The target is a DUF1488 domain-containing protein from Pseudomonadota, and the sequence used here may cover just one domain of it.

Target sequence: MMLTFLNPSRSFDASKSRVQFWGYDSTIEISFFVEAGALKQLCPEINNAEMDFLQAFDTARNRIIEVAEDIYASGKKRRFALVLTAKDFKD

Starting design, a helical minibinder of 77 residues: SRDQEAVAAVLVKMQSQANTIIALRARGYLTEEEYRNLVAELRATKALLMEVVKNSGLPEEEKKAAREAGERILASV

Co-folded model of the target and the binder:
């Protein structure tokens, strides 16, 4: 399965402290979420404000997409939502 | 899973309907009445999506994602 990320949007969910973005498996929209912990691991200098998390996402977008592709491809079945955690970005 | 396949099938139908509306409208092939009728059909398919999602055993995060995907398809027309 191959994801495309033609939607450049992202949004911040303050209640869960995570950034949402979207990919497409063929025509099926898949929601991805990046937890604040993952963003702080990618960009350790950021503060905890919404703008900091969105800027961290924008800076690390290519890396986040690579990880999202890897996690989605490793799954046995289609998922409509996936959460990326700090663990998913550890080398 | 069976629930994931059922939800995906309805989303695929919705996207196919939306693509048809977009293509026909871009070519000037739809009267206002025909457009409204096709959108009403799409809206009915979205209602089916909501029911299938409601009755599914999917995790709530996936239910929310599927509902929002359906809302976005409808909004695209």
């Amino acid at each position: 399965m191959m994801l495309t990320f033609l939607n450049p949007s992202r949004s911040f969910d303050a209640s869960k402290s995570r950034v949402q973005f979207w990919g497409y498996d063929s025509t099926i929209e898949i929601s991805f979420f990046v937890e604040a912990g993952a963003l702080k691991q990618l960009c350790p200098e950021i503060n905890n404000a919404e703008m900091d998390f969105l800027q961290a996402f924008d800076t690390a977008r290519n890396r986040i997409i690579e990880v999202a592709e890897d996690i989605y491809a490793s799954g046995k079945k289609r998922r409509f939502a996936l959460v990326l955690t700090a663990k998913d970005f550890k080398d | 899973s069976r629930d994931q396949e059922a939800v995906a099938a309805v989303l695929v139908k919705m996207q196919s309907q939306a693509n048809t509306i977009i293509a026909l409208r871009a070519r000037g092939y739809l009267t206002e009445e025909e457009y409204r009728n096709l959108v009403a059909e799409l809206r009915a398919t979205k209602a089916l999506l909501m029911e299938v999602v409601k009755n599914s055993g999917l995790p709530e995060e996936e239910k929310k994602a599927a509902r929002e995907a359906g809302e976005r398809i409808l909004a695209s027309v």

The site on the target combines strand residues, including Arg18, Trp22, Ile28, Glu29, Phe33 and Ala81, with the loop residues Lys16, Thr27, Arg78, Arg79 and Phe80. The binder meets it with helix 1, helix 3 and the loop residue Leu58. Every structure and binding outcome described here comes from computation, and none from experiment. Each step makes one or more changes to the running best, which at first is the starting design.

## Step 1: Arg72Thr

Arg72Thr is predicted to impair binding severely. In the starting design, Arg72 on binder helix 3 lies against target Trp22 and Glu29 and forms a salt bridge with the glutamate. With threonine there, the binder cannot be placed reliably on the target. A short, neutral side chain supplies neither the reach nor the charge of arginine, which probably accounts for the loss. The starting design remains the running best.

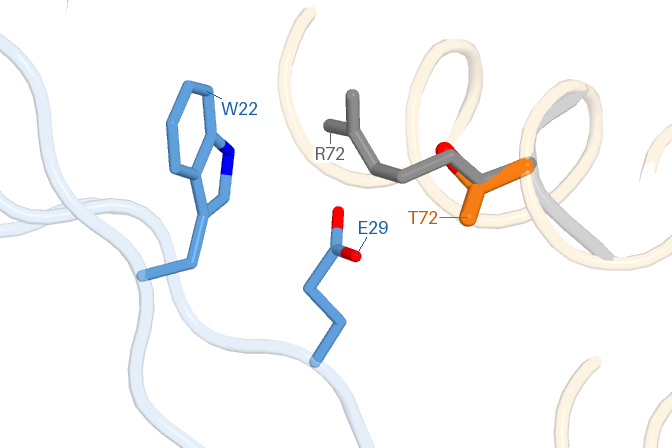
Arg72Thr is laid onto the earlier design's pose, with the old side chain in gray, the new one in orange, and target Trp22 and Glu29 in blue. Dashes in these pictures mark polar contacts in a single prediction; the text follows the consensus of the predictions, so the two can differ.

## Step 2: Ser1Glu

Ser1Glu is predicted to improve binding, and it enters the running best. The binder's first residue sits in a loop and only grazes target Lys77, whether as serine or as glutamate. Elsewhere, binder Gln4 loses its hydrogen bond to the backbone of target Arg78, and binder Ala8 loses contact with target Phe80. A negative charge may suit this basic stretch of the target, but the contacts do not explain the gain.

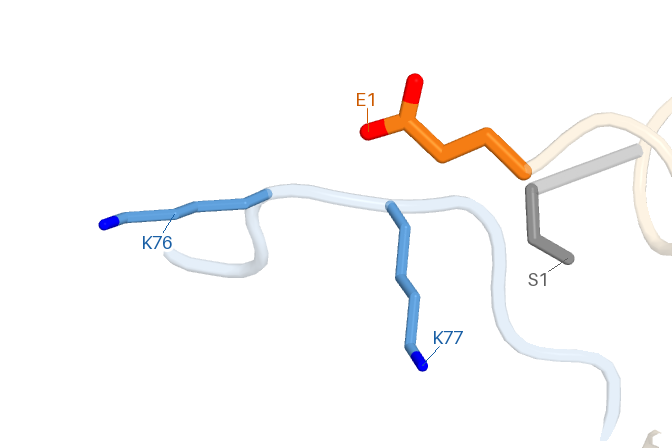
Ser1Glu is shown with target Lys76 and Lys77.

## Step 3: Glu61Gln

With Glu61Gln, predicted binding is essentially unchanged. The glutamate on helix 3 forms a salt bridge with target Arg18, whereas glutamine hydrogen-bonds to that arginine and rests against target Phe33 and Ala81. Next door, binder Glu62 loses its salt bridge to target Arg79. The new contacts seem to roughly offset the lost charge pairing, and the running best keeps Glu61.

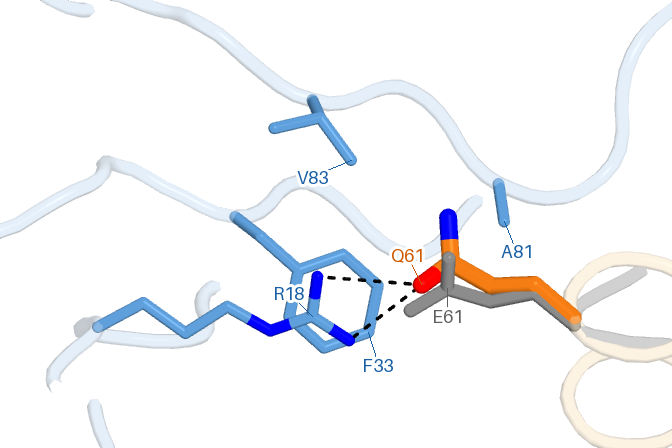
Glu61Gln appears alongside target Arg18, Phe33, Ala81 and Val83.

## Step 4: Ala8Gly + Ala65Tyr

Together, Ala8Gly + Ala65Tyr are predicted to impair binding sharply. Beforehand, Ala8 on helix 1 touches target Arg78, and Ala65 on helix 3 touches target Phe80. The variant has no dependable bound arrangement. Glycine may loosen the first helix, and tyrosine may be too large for the space beside Phe80, but neither change is tested alone, so their effects cannot be separated. Both alanines stay.

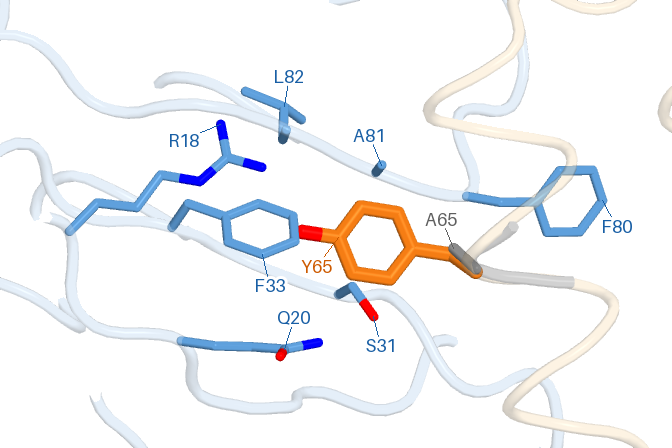
Ala65Tyr is superimposed on the earlier design's pose, among target residues that include Arg18, Phe33, Phe80 and Ala81.

## Step 5: Arg72Lys

Arg72Lys is predicted to impair binding by a wide margin. Lysine preserves the salt bridge to target Glu29, but it gives up arginine's packing against Trp22 and Glu29, and binder Ala69 also loses contact with Glu29. Positive charge alone therefore appears insufficient. Arginine's longer side chain ends in a flat guanidinium group, which can lie against neighbors while pairing with a carboxylate, and that combination may be what the position needs. Arg72 is retained.

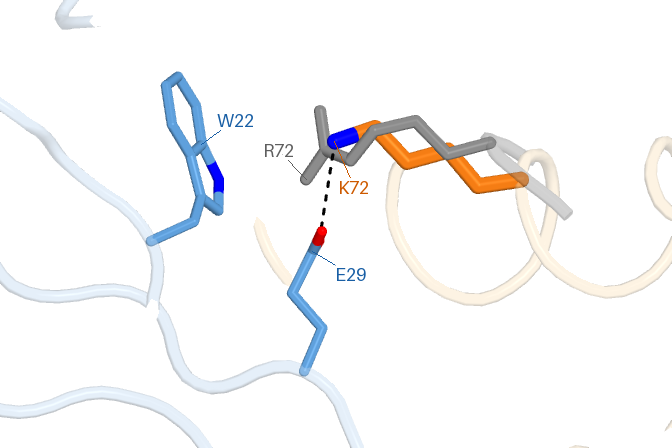
Arg72Lys is drawn with target Trp22 and Glu29.

## Step 6: Glu62Lys

The charge reversal Glu62Lys is predicted to impair binding greatly. From helix 3, Glu62 sits against target Arg79 and Phe80, forms a salt bridge with Arg79 and hydrogen-bonds to the backbone of Phe80. No convincing complex emerges for the variant. Lysine cannot accept a backbone hydrogen bond with its side chain and would bring positive charge to an already basic loop, either of which could explain the result. The change is dropped.

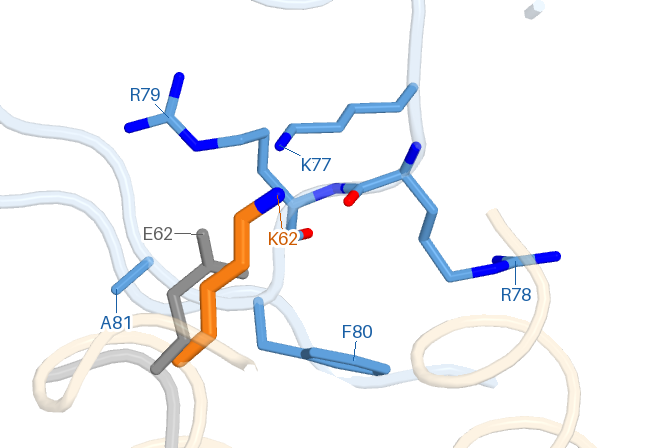
Glu62Lys is overlaid on the earlier design's pose beside target Lys77, Arg78, Arg79, Phe80 and Ala81.

## Step 7: Glu62Asp

At the same position, Glu62Asp is predicted to improve binding and is carried forward. Aspartate maintains the packing against target Arg79 and Phe80, the salt bridge and the backbone hydrogen bond. The difference appears at binder Glu61, which gains a salt bridge to target Lys16.

One reading is that an acid shorter by a methylene group holds the same loop while letting helix 3 settle more favorably. Taken with the lysine result, this suggests that position 62 needs a negative charge and that side-chain length tunes the fit.

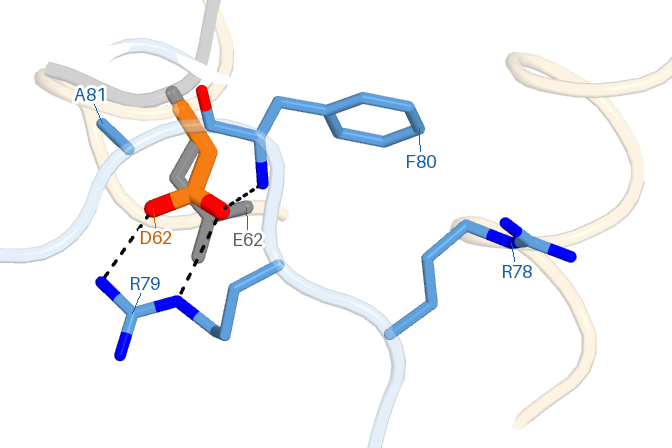
Glu62Asp is shown next to target Arg78, Arg79, Phe80 and Ala81.

## Step 8: Leu11Tyr

Leu11Tyr, on helix 1, is predicted to impair binding heavily. Leucine makes a hydrophobic contact with target Phe80. Tyrosine instead lies against target Ile28 and Glu29 and hydrogen-bonds to the Glu29 backbone, while binder Arg72 loses its packing against Glu29. The new hydrogen bond apparently does not make up for leaving Phe80 less covered and disturbing the arginine. The running best keeps Leu11.

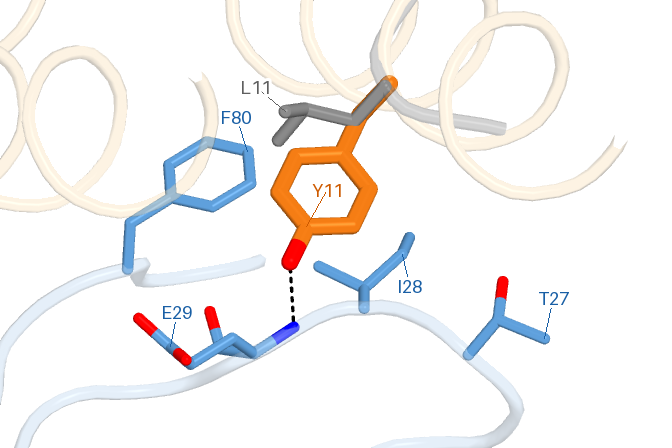
Leu11Tyr appears with target Thr27, Ile28, Glu29 and Phe80.

## Step 9: Arg72Phe

For Arg72Phe, the prediction is a large impairment of binding. In the current running best, Arg72 both leans on target Glu29 and forms a salt bridge with it. With phenylalanine, the binder's position on the target becomes uncertain. An aromatic ring offers a flat surface, as guanidinium does, but has no charge or hydrogen-bond donor for a carboxylate, so flatness and bulk seem inadequate by themselves. The change is not kept.

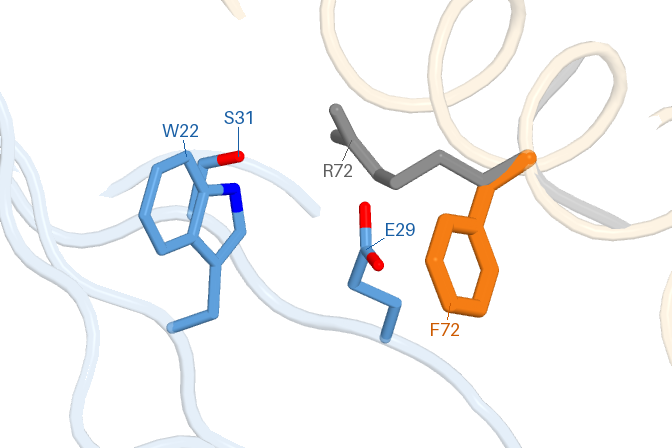
Arg72Phe is placed on the earlier design's pose with target Trp22, Glu29 and Ser31.

## Step 10: Leu58Arg

The loop change Leu58Arg is predicted to impair binding severely. Leucine rests against target Phe80, whereas arginine ends up near the positive charges of target Lys77 and Arg79. Binder Asp62 also loses its salt bridge to Arg79.

The variant does add a hydrogen bond from Asp62 to the backbone of target Ala81, along with contact between binder Ala66 and Phe80. Charge repulsion and the lost interactions probably outweigh these additions. Leu58 stays in the running best.

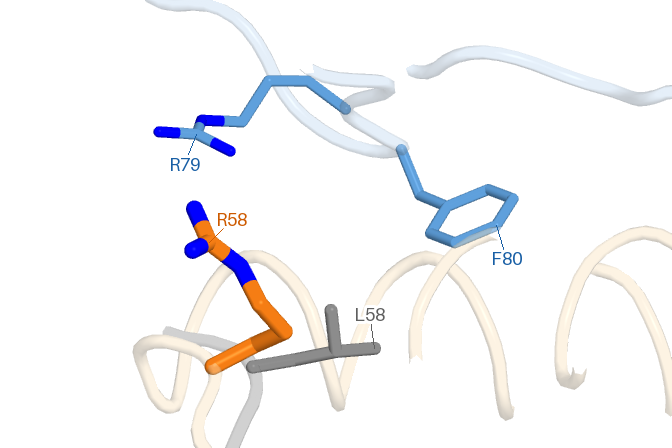
Leu58Arg is drawn beside target Arg79 and Phe80.

## Step 11: Arg72Val

Arg72Val is predicted to impair binding greatly, so the running best is unchanged. The arginine's packing and salt bridge with target Glu29 give way to a model with no trustworthy placement of the binder. Valine is short and nonpolar, and its branched shape is a poor match for a helix. Considered with threonine, lysine and phenylalanine, it supports the inference that this position needs charge, reach and packing surface in the same side chain.

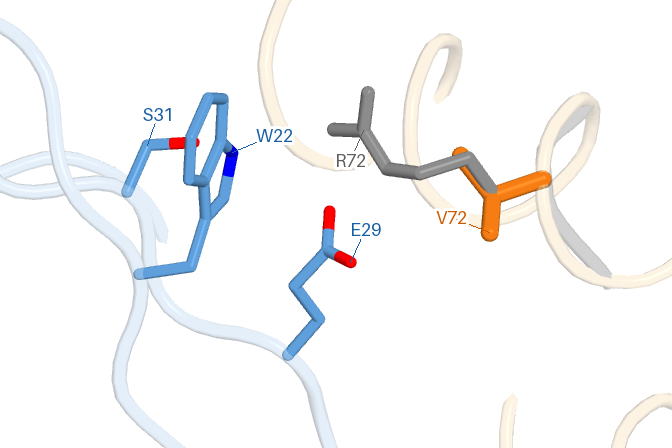
Arg72Val is superimposed on the earlier design's pose near target Trp22, Glu29 and Ser31.

## Step 12: Gln4Tyr

Gln4Tyr, on helix 1, is predicted to improve binding and joins the running best. Glutamine at this stage touches only target Arg78, while tyrosine extends across Arg78, Arg79 and Phe80. Binder Ala66 also comes into contact with Phe80.

In exchange, binder Glu5 loses a salt bridge to Arg78, binder Ala8 loses contact with that same residue, and binder Val12 parts from target Ile28. Aromatic rings pack well against both arginine and phenylalanine, so broader coverage of this target loop plausibly outweighs those losses.

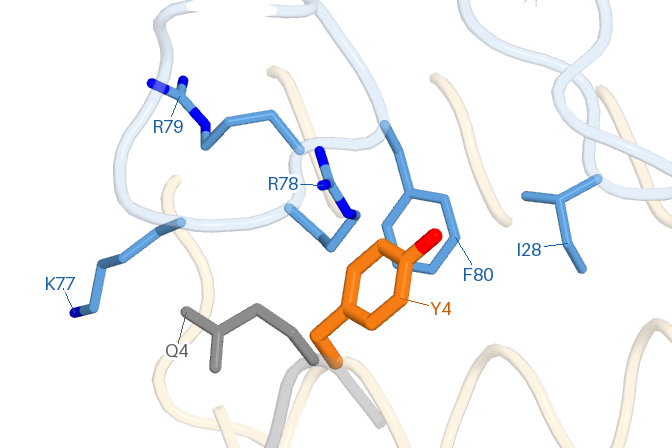
Gln4Tyr is shown with target Ile28, Lys77, Arg78, Arg79 and Phe80.

## Step 13: Gln15Arg

Predicted binding stays about level with Gln15Arg. Either side chain, projecting from helix 1, rests against target Thr27, and arginine picks up no salt bridge. The added charge seems to have no partner here, and either long polar residue can provide the existing contact. Gln15 remains in the running best.

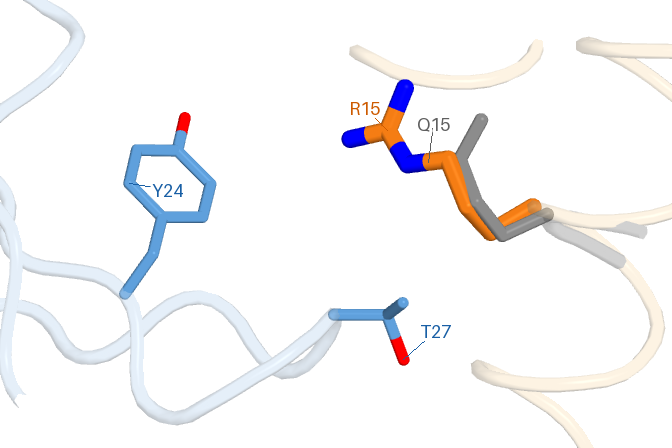
Gln15Arg appears beside target Tyr24 and Thr27.

## Step 14: Glu1Ser + Ala69His

The pair Glu1Ser + Ala69His is predicted to improve binding, and both changes are carried forward. Position 1 returns to its original serine, going from a glancing touch on target Lys77 to no consistent contact. On helix 3, Ala69 reaches only target Glu29, whereas histidine lies against both Ile28 and Glu29. Binder Val12 gains contact with target Thr27, and binder Arg72 loses its packing against Glu29 while keeping the salt bridge.

Fuller coverage of the target strand by histidine is a plausible explanation, but the changes are made together, so the gain cannot be assigned to either.

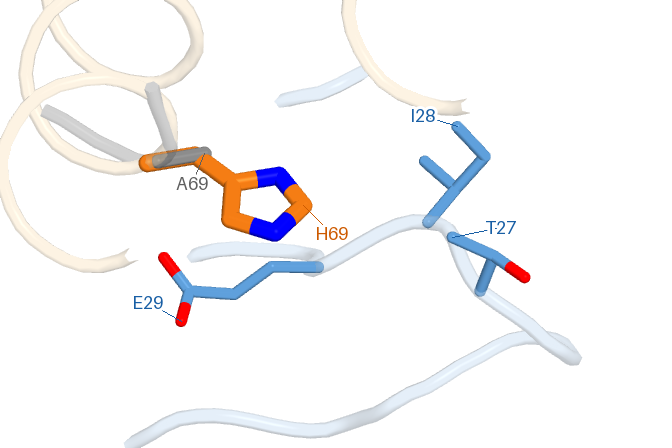
Ala69His is drawn with target Thr27, Ile28 and Glu29.

## Step 15: Tyr4Glu

Tyr4Glu is predicted to impair binding. Glutamate forms a salt bridge with target Lys77 and still touches Arg78, but it lacks tyrosine's contacts with Arg79 and Phe80. Binder Glu5 regains its salt bridge to Arg78 and binder Ala8 touches that residue again, while binder Ala66 loses contact with Phe80. Even beside this basic loop, aromatic packing at position 4 appears to be worth more than extra charge pairing. Tyr4 is kept.

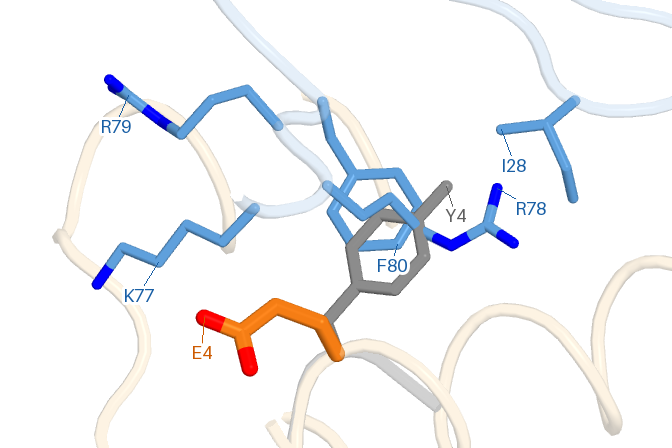
Tyr4Glu is shown among target Ile28, Lys77, Arg78, Arg79 and Phe80.

## Step 16: Glu61Trp

On helix 3, Glu61Trp is predicted to impair binding and is not adopted. Glutamate forms salt bridges with target Lys16 and Arg18, which tryptophan exchanges for packing against Lys16 and Phe33. Glutamine, tested in an earlier running best, keeps a hydrogen bond to Arg18 and makes little difference. The position may therefore depend more on a polar link to Arg18, or on moderate size, than on negative charge itself.

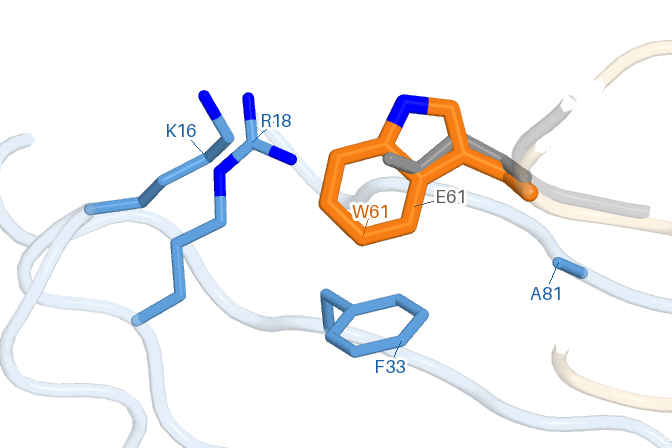
Glu61Trp appears with target Lys16, Arg18, Phe33 and Ala81.

## The final design and what the target favors

The best design overall is the one from step 14. It differs from the start by Gln4Tyr + Glu62Asp + Ala69His, a combination predicted to improve binding greatly, and its interface is modelled with confidence.

Final sequence: SRDYEAVAAVLVKMQSQANTIIALRARGYLTEEEYRNLVAELRATKALLMEVVKNSGLPEEDKKAAREHGERILASV

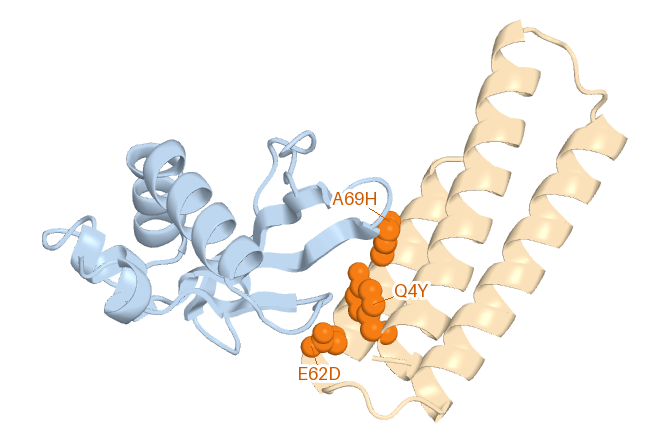
The whole final complex is shown with the target in pale blue, the binder in pale orange and the side chains that differ from the start as orange spheres.

The predictions favor a binder that surrounds target Phe80 with largely nonpolar side chains, here Tyr4, Val7, Leu11, Leu58, Ala65 and Ala66. Tyrosine at position 4 fares better than glutamine or glutamate, and leucine is preferred to the replacements tried at 11 and 58.

Around that patch, they favor matched charges. Binder position 62 calls for an acid, preferably aspartate, to engage target Arg79 and the Phe80 backbone. Position 61 suits glutamate or glutamine facing target Arg18, and position 72 strongly prefers arginine beside target Glu29 and Trp22. Histidine at 69 fits against target Ile28 and Glu29, although its support comes from a paired change. Position 15 accepts glutamine or arginine.

The predictions argue against positive charge at binder positions 58 and 62, large aromatic residues at 11 and 61, and glycine at 8 combined with tyrosine at 65. They also disfavor every replacement tried for Arg72, including lysine, which keeps its charge.